Designing a nanobody against a Marinobacterium aldehyde dehydrogenase family protein

Target, an aldehyde dehydrogenase family protein from Marinobacterium: MHTTVTLDIQATAIWEAWNRRGFADRCQLLGPILEQLPAHAEAAATVRLAKQLLQDAAALEPVIALPGPTGESNELYLTGRGVVLVLGNEQSTHSLITCQLLAALACGNAVALHWPEQAEWSSALVDACHQSGVPKGALVLSEATSSKDLLQTPDLRLVISSGTPEHIIALNRTLAAQDGVLIQLVAETDTTNCPQLVSPDFLLRLVTEKTRTINTTAVGGNATLLELGSSAV

Starting nanobody, numbered sequentially along the chain: DVQLVESGGGLVQAGGSLRLSCAASGFTSPALLDYWGRQAPGKGREWVSGIGFSGRTKAYAKSVKGRFTISRDNAKNTLYLQMNNLKPEDTALYYCARVTYGSKKYEYWGQGTQVTVSS

Modelled complex:
């Protein structure tokens, strides 16, 4: 007899509140977790990489002005995608999982972690996040016996995983075959070098863009765009 | 060296169509926004259309909405502007631009391609 596992992170109000904090505020909350990580062999390297990911995520907060006609300001901004599943396996490292989880949280996603091969260590990581102030509905540890059941999670938007190329291809086909909104896959097939995690594009795969239009009374919609292009820091 | 190169401009009769292309090369930082702007003779720069990093979020100036379509082919790193039902008012130097993500946000500009719409 199989039971469908439903993740408690479906609480929409909690996810939306976490997302609305903004990148900088989330990164400020997440930063202290780096001093409380569960013990593992490469902890110093994990902290360096995660710190860089949090700095890069905070840089996503400023809006991007679009050029516009007089009397309007059009803005592009970034938000989390929604519900994210981080899948560990025997090839995953503590550093990889920590960085994937913290990056997804920093980007405004609600996260479920599934890593039964490292259940005790995973529980300690999730507890450390909660103790630092991550809402319990924004981060949960999966108690499922199989990742297969988790792929049926309502409102799932993104799966972050690792494994052999064959495993990743099969996982992607499974996700694409499901009804509803297309679920994206971010995967590592080289868990030693983690080319996806260190790619400049990594964080952009964890967010989505939105636009808004703001009325203005000034001739100057284009000035904001020029200011963004000239800001070299 | 980063570079944006526009092509596809030319002379066209009112009511006609043109397709502009913008080839991007040399970029190591991800694009957050690609857009088309234009500058008519004796006037300031005007944005025309933008497309977000995912390719799904698109925005158009009121004057071109319904007539112009922005798109991007990520495999070719090329931005497009399909311009239909062209009017003499659309006559301008059309340029593409890219806003990048990284430790700093940078905006890059092409040199432009001329579009001339005759009556």
């Amino acid at each position: 007899m199989h039971t469908t596992v439903t993740l408690d992170i479906q609480a929409t109000a909690i996810w939306e509140a976490w997302n609305r904090r903004g990148f900088a505020d989330r990164c400020q909350l997440l930063g202290p977790i780096l001093e409380q990580l569960p013990a593992h062999a490469e902890a110093a390297a994990t902290v360096r990489l995660a710190k860089q990911l949090l700095q890069d995520a905070a840089a996503l907060e400023p809006v991007i002005a679009l050029p516009g006609p007089t009397g309007e300001s059009n803005e592009l901004y970034l938000t989390g995608r929604g519900v994210v599943l981080v899948l560990g396996n025997e090839q995953s490292t503590h550093s990889l999982i920590t960085c994937q989880l913290l990056a997804a949280l920093a980007c405004g996603n609600a996260v479920a972690l599934h890593w039964p091969e490292q259940a005790e260590w995973s529980s300690a990581l999730v507890d450390a996040c909660h103790q630092s102030g991550v809402p319990k509905g924004a981060l949960v540890l999966s108690e499922a016996t199989s990742s297969k059941d988790l792929l049926q999670t309502p409102d799932l938007r993104l799966v972050i995983s690792s494994g052999t190329p064959e495993h990743i291809i099969a996982l992607n086909r499974t996700l694409a075959a499901q009804d509803g909104v297309l679920i994206q896959l971010v995967a590592e097939t080289d868990t030693t070098n983690c080319p996806q995690l260190v790619s400049p594009d990594f964080l952009l795969r964890l967010v989505t863009e939105k636009t808004r239009t703001i009325n203005t009374t000034a001739v100057g919609g284009n000035a904001t765009l020029l200011e963004l292009g000239s800001s070299a820091v | 060296d980063v570079q944006l190169v526009e092509s596809g401009g030319g002379l066209v009769q009112a009511g006609g169509s043109l397709r502009l292309s913008c080839a991007a090369s040399g970029f190591t930082s991800p694009a957050l926004l690609d857009y088309w702007g234009r500058q008519a003779p004796g006037k300031g720069r005007e944005w025309v259309s933008g497309i977000g990093f995912s390719g799904r979020t698109k925005a158009y100036a009121k004057s071109v909405k319904g007539r112009f379509t922005i798109s991007r082919d990520n495999a070719k790193n090329t931005l497009y502007l399909q311009m239909n039902n062209l009017k003499p008012e659309d006559t301008a130097l059309y340029y593409c631009a890219r806003v990048t993500y990284g430790s700093k946000k940078y905006e890059y500009w092409g040199q432009g391609t001329q579009v001339t719409v005759s009556s």

Every structure here, and every judgment that a replacement strengthens, weakens or preserves binding, comes from computation rather than measurement.

Variant 1. Ser29→Tyr replaces a residue in the binder's CDR1 loop that has no lasting contact with the target. The predicted interaction gains strength over the starting design, and this variant becomes the incumbent, the design on which further replacements are made. Tyr29 hydrogen-bonds to target Asp56 and rests against both Asp56 and Pro200. The binder repositions, and its Tyr101 switches a hydrogen bond from the target backbone at Asp56 to that at Pro200. Tyrosine probably helps by spanning a gap that serine cannot.

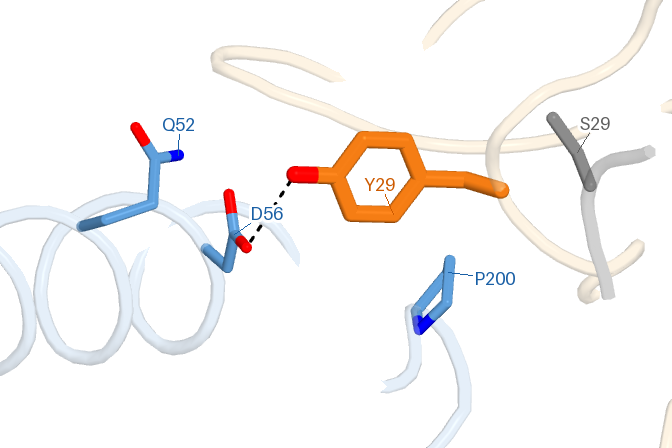
Ser29→Tyr, with the old side chain in gray, the new one in orange, and target Gln52, Asp56 and Pro200 in blue. Here and below, any dashes link polar atoms that lie close in one sampled model; some don't hold up in repeat predictions, and the text doesn't count them.

Variant 2. Ser54→Asp in CDR2 comes with Lys104→Val and Lys105→Arg in CDR3. Ser54 hydrogen-bonds to target Glu209, Lys104 has no stable partner, and Lys105 lies against target Pro62 and bonds to its backbone. Predicted affinity is greatly diminished versus the incumbent, which stays. No reliable binding arrangement emerges. Repulsion between Asp54 and target Glu209 is a plausible cause, but the three replacements cannot be separated.

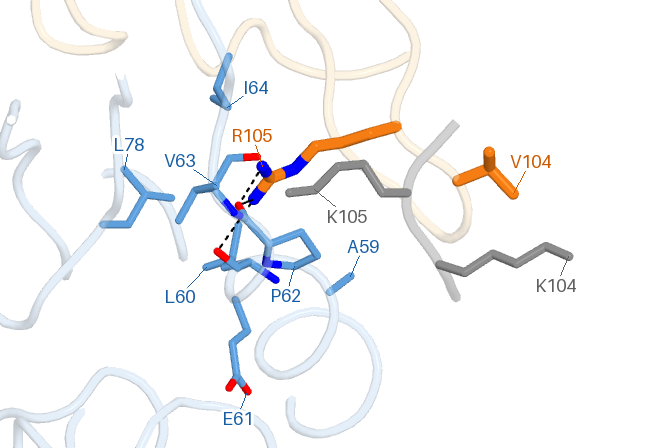
Lys104→Val and Lys105→Arg, shown with target Ala59 through Ile64 and Leu78.

Variant 3. Arg56→Ser shortens a CDR2 residue that only grazes target Glu209. The computed binding verdict is neutral, and the replacement is not kept. Serine grazes the same glutamate, while binder Lys105 gains a hydrogen bond to the backbone of target Val63. The arginine apparently contributes little, despite the opposite charge nearby.

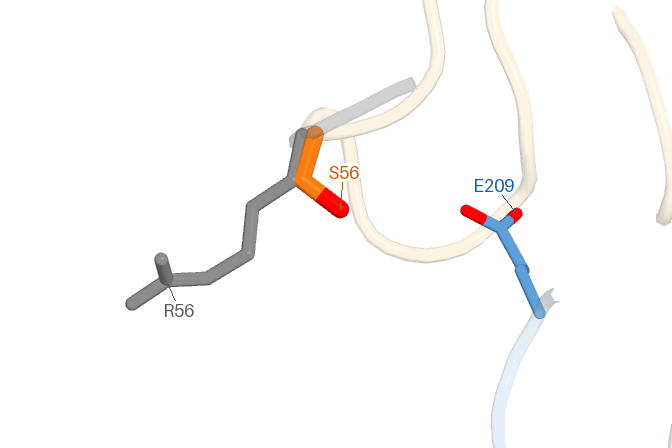
Arg56→Ser beside target Glu209.

Variant 4. Leu33→Ala trims a CDR1 side chain that sits against target Ile64 and Leu66. With this replacement, the target is expected to find the binder an essentially unchanged partner, so the incumbent stands. Ala33 just reaches Ile64, and binder Trp47 loses target Leu66. However, binder Tyr35 now meets target Pro67 and hydrogen-bonds to the backbone of target Ala65. These gains may offset the losses.

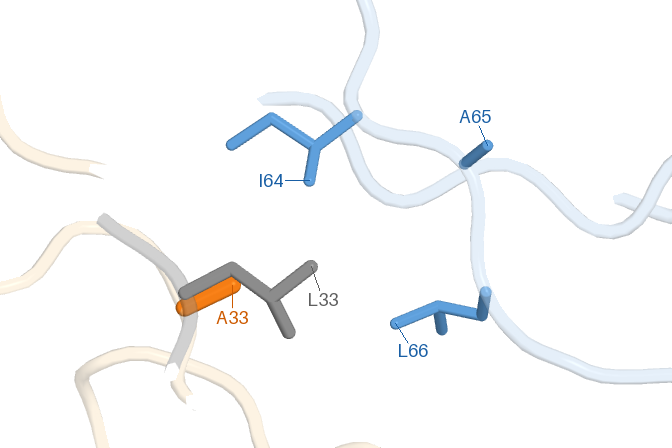
Leu33→Ala with target Ile64, Ala65 and Leu66.

Variant 5. Tyr29→Phe removes the hydroxyl from the residue that bonds to target Asp56 and lies against Asp56 and Pro200. The modelled interaction loses strength against the incumbent, and tyrosine stays. Phe29 merely brushes Pro200, the binder shifts, and its Ala59 leaves target Pro67. A ring alone seems insufficient here, probably because the hydroxyl's bond holds it in place.

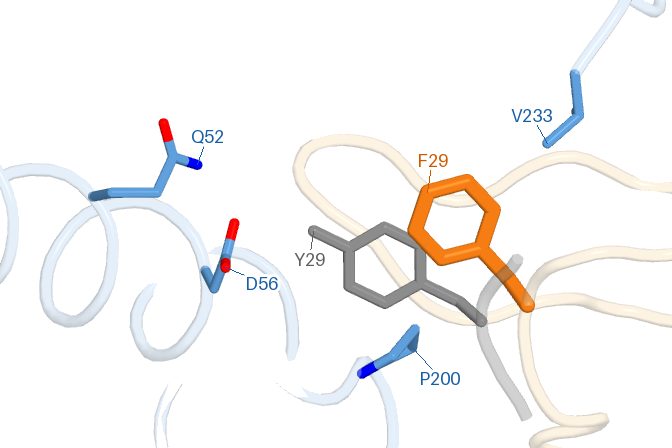
Tyr29→Phe with target Gln52, Asp56, Pro200 and Val233.

Variant 6. Ala59→Trp enlarges a residue of the binder's CDR2 that touches target Pro67. Computed affinity is diminished versus the incumbent, so alanine remains. Tryptophan contacts target Leu66, Leu76 and Thr211, while binder Thr57 loses its contact with Leu76. The bulky ring may disrupt an existing fit that is worth more than the new contacts.

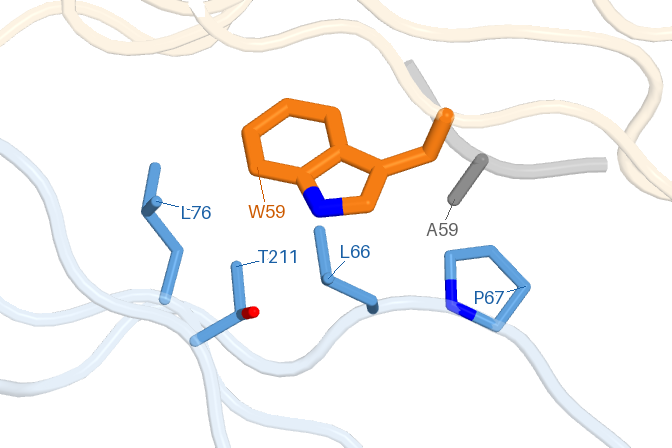
The binder's Ala59→Trp among target Leu66, Pro67, Leu76 and Thr211.

Variant 7. Gly102→Ala adds a methyl group in CDR3, where glycine lightly touches target Asp56 and Ala59. The predicted verdict on binding is unfavorable, and the replacement is dropped. Ala102 only skims target Ala59. Binder Tyr101 gains contact with target Asp56, but Tyr29 loses its hydrogen bond to that residue. Even a small side chain here appears to disturb the neighboring interactions.

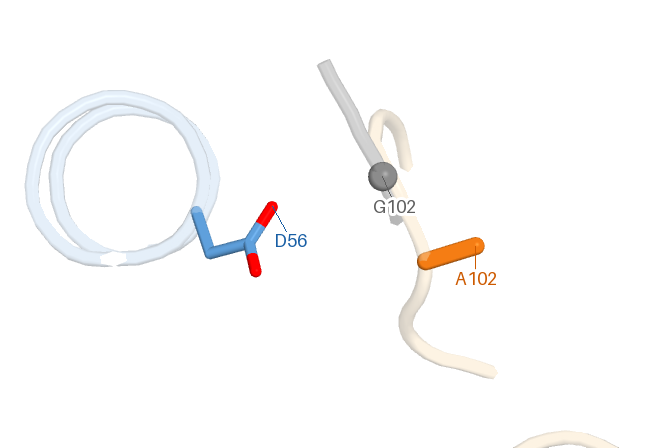
Gly102→Ala near target Asp56.

Variant 8. Tyr29→Asn is combined with Tyr106→Arg and Glu107→Leu in CDR3. Tyr29 engages target Asp56 and Pro200, whereas the other two have no persistent target contact. The target is predicted to find this binder a looser partner, and the incumbent is unchanged. None of the new side chains settles on the target. In a shifted pose, binder Tyr35 and Trp47 gain contacts around target Pro67, while binder Thr57, Ala59 and Tyr101 lose interactions. Removing Tyr29 is a likely cause, given variant 5, though its effect is not isolated here.

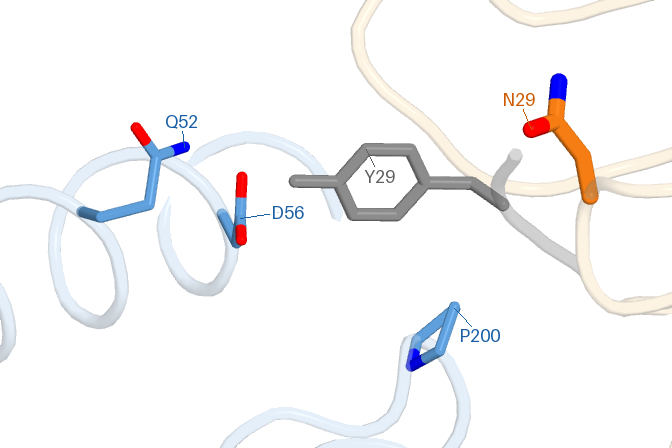
Tyr29→Asn with target Gln52, Asp56 and Pro200.

Variant 9. Leu33→Ala, Phe53→Asn and Glu107→Met are made together. Leu33 touches target Ile64 and Leu66, and Glu107 has no regular partner. Phe53, in CDR2, lies against target Leu78, Leu204, Val207 and Glu209, and its backbone bonds to Glu209. The predicted interaction gains strength, and all three replacements pass into the new incumbent. Asn53 keeps the Leu204 contact and the backbone bond. Ala33 grazes target Ile64 and Leu76, and Met107 grazes target Leu228 and Ala232. Binder Tyr35 gains the same interactions as in variant 4, while Trp47 and Val99 lose hydrophobic contacts. This variant alone cannot apportion the credit.

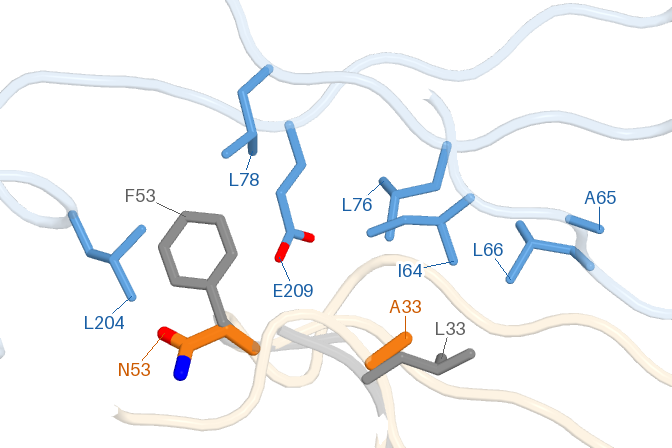
Phe53→Asn and Leu33→Ala with target residues including Ile64, Leu66, Leu76, Leu78, Leu204 and Glu209.

Variant 10. Asn53→Phe reverses one of those replacements, at the residue that touches target Leu204 and bonds through its backbone to Glu209. Predicted affinity falls below the incumbent's, so Asn53 stays. Phenylalanine keeps both interactions and adds packing against target Leu78 and Glu209, and binder Trp47 regains target Pro67. The reversal shows that asparagine is preferred in this background, although the contacts do not explain why.

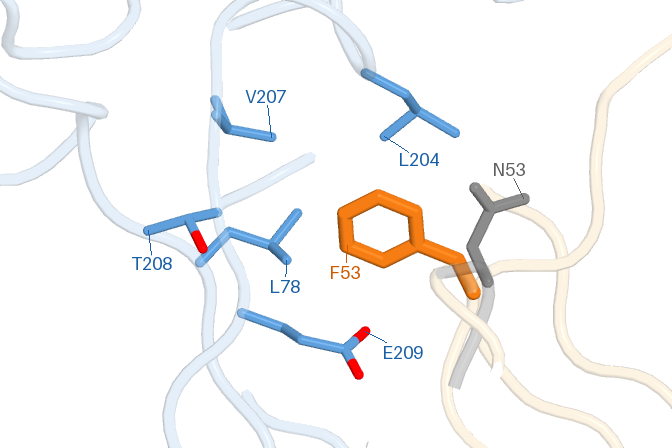
Asn53→Phe with target Leu78, Leu204, Val207, Thr208 and Glu209.

Variant 11. Pro30→Ser replaces a CDR1 residue nestled against target Pro200, Asp201 and Leu204. The computed binding verdict is strongly unfavorable, and proline is retained. Serine hydrogen-bonds to Asp201 but gives up the packing. That bond seems a poor substitute for the nonpolar ring, which may also stiffen the loop.

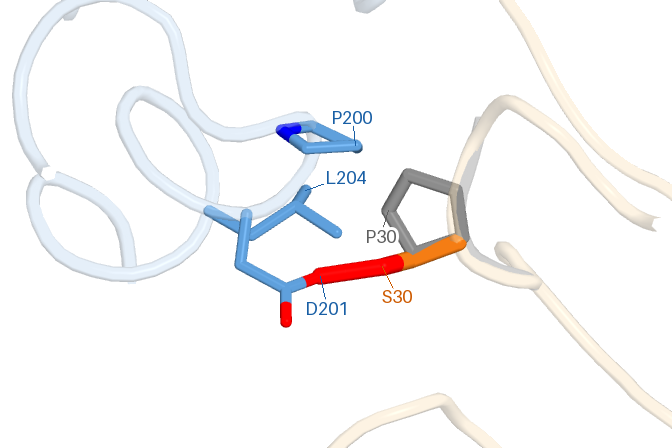
Pro30→Ser with target Pro200, Asp201 and Leu204.

Variant 12. Pro30→Asn puts a larger polar residue in place of the proline on target Pro200, Asp201 and Leu204. The target is expected to find this binder a far looser partner, and the incumbent holds. The modelled complex is too uncertain for contacts to be read. Together with variant 11, this suggests that the site depends on proline's shape or rigidity.

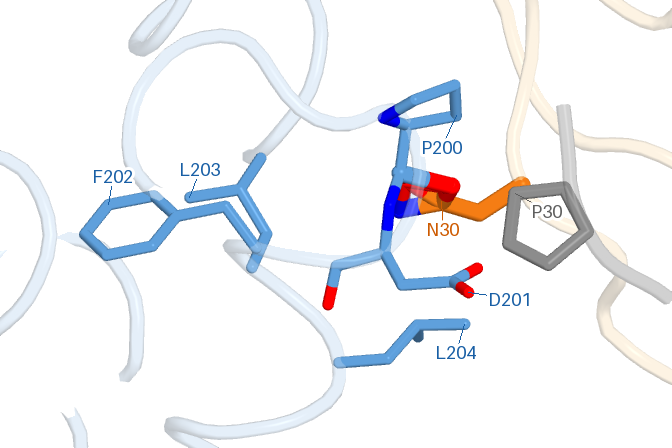
Pro30→Asn with target Pro200 through Leu204.

Variant 13. Gly102→Pro constrains CDR3 at a residue that, in this incumbent, only brushes target Ala59. The predicted interaction loses a great deal of strength, so glycine stays. Proline makes marginal contact with target Asp56 and Ala59. Binder Tyr29 loses both its bond and its packing with Asp56 and leans on target Pro200 instead, while Tyr101 moves its hydrogen bond from the Pro200 backbone to that of Asp56. Both replacements at position 102 thus break the Tyr29 bond, suggesting that glycine's small size or backbone freedom allows it to form.

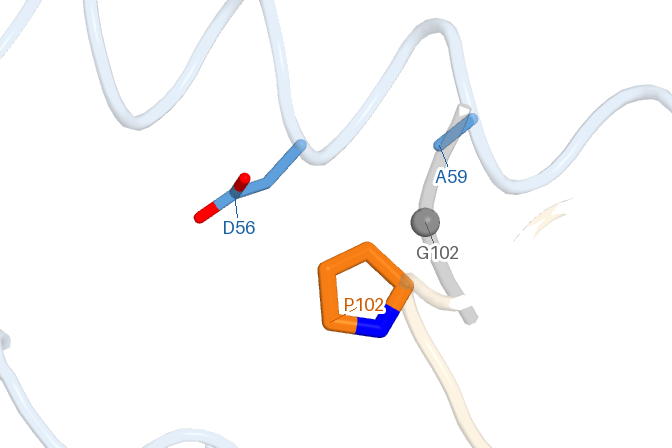
Gly102→Pro near target Asp56 and Ala59.

Variant 14. Tyr106→Arg is now made alone, at a CDR3 position where tyrosine has no sustained target contact. Predicted affinity improves over the incumbent, and the replacement is kept. Arg106 hydrogen-bonds to the backbone of target Ala59 and lies along target Pro62 and Ala232. Its reach and hydrogen-bond donors probably account for the gain. The same arginine found no partner in variant 8, so a combination can conceal a useful replacement.

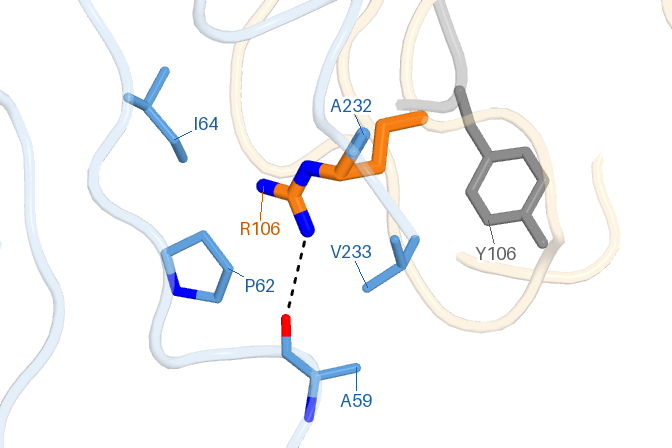
Tyr106→Arg with target Ala59, Pro62, Ile64, Ala232 and Val233.

Variant 14 is the best design overall and is predicted to bind far better than the starting nanobody. It carries Ser29→Tyr, Leu33→Ala, Phe53→Asn, Tyr106→Arg and Glu107→Met, and its interface is modelled with confidence.

Final nanobody: DVQLVESGGGLVQAGGSLRLSCAASGFTYPALADYWGRQAPGKGREWVSGIGNSGRTKAYAKSVKGRFTISRDNAKNTLYLQMNNLKPEDTALYYCARVTYGSKKRMYWGQGTQVTVSS

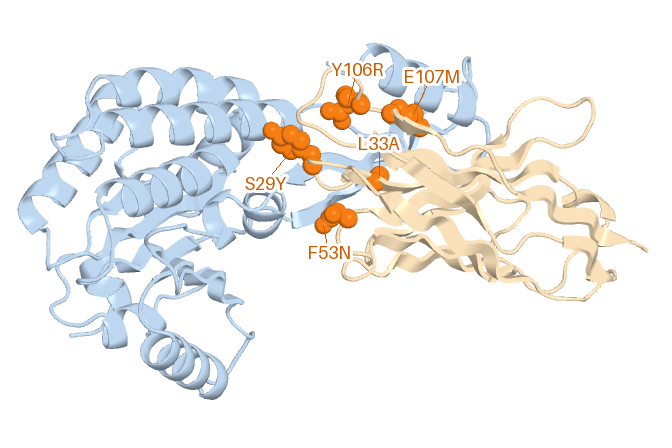
The final complex, with the target in pale blue, the binder in pale orange, and side chains that differ from the start as orange spheres.

Against this target, the predictions favor a binder that combines hydrophobic packing with well-placed hydrogen bonds. In CDR1, they favor tyrosine at 29, which bonds to target Gln52 and Asp56 in the final model, and proline at 30, against target Pro200, Asp201 and Leu204. Position 33 tolerates alanine. In CDR2, they favor asparagine over phenylalanine at 53 and alanine over tryptophan at 59, with the small hydroxyl residues Ser54 and Thr57 bonding to target Glu209. In CDR3, they favor glycine at 102 and a long donor, arginine, at 106. Binder Leu32, Tyr35, Trp47, Val99 and Tyr101 cover nonpolar target residues including Leu60, Ile64, Pro67 and Leu204, although no variant tests alternatives to them.

The predictions argue against removing the hydroxyl at binder position 29, putting small polar residues at 30, adding bulk at 59, or replacing the glycine at 102. An acidic residue facing target Glu209 is also suspect, though that evidence comes only from a combined variant.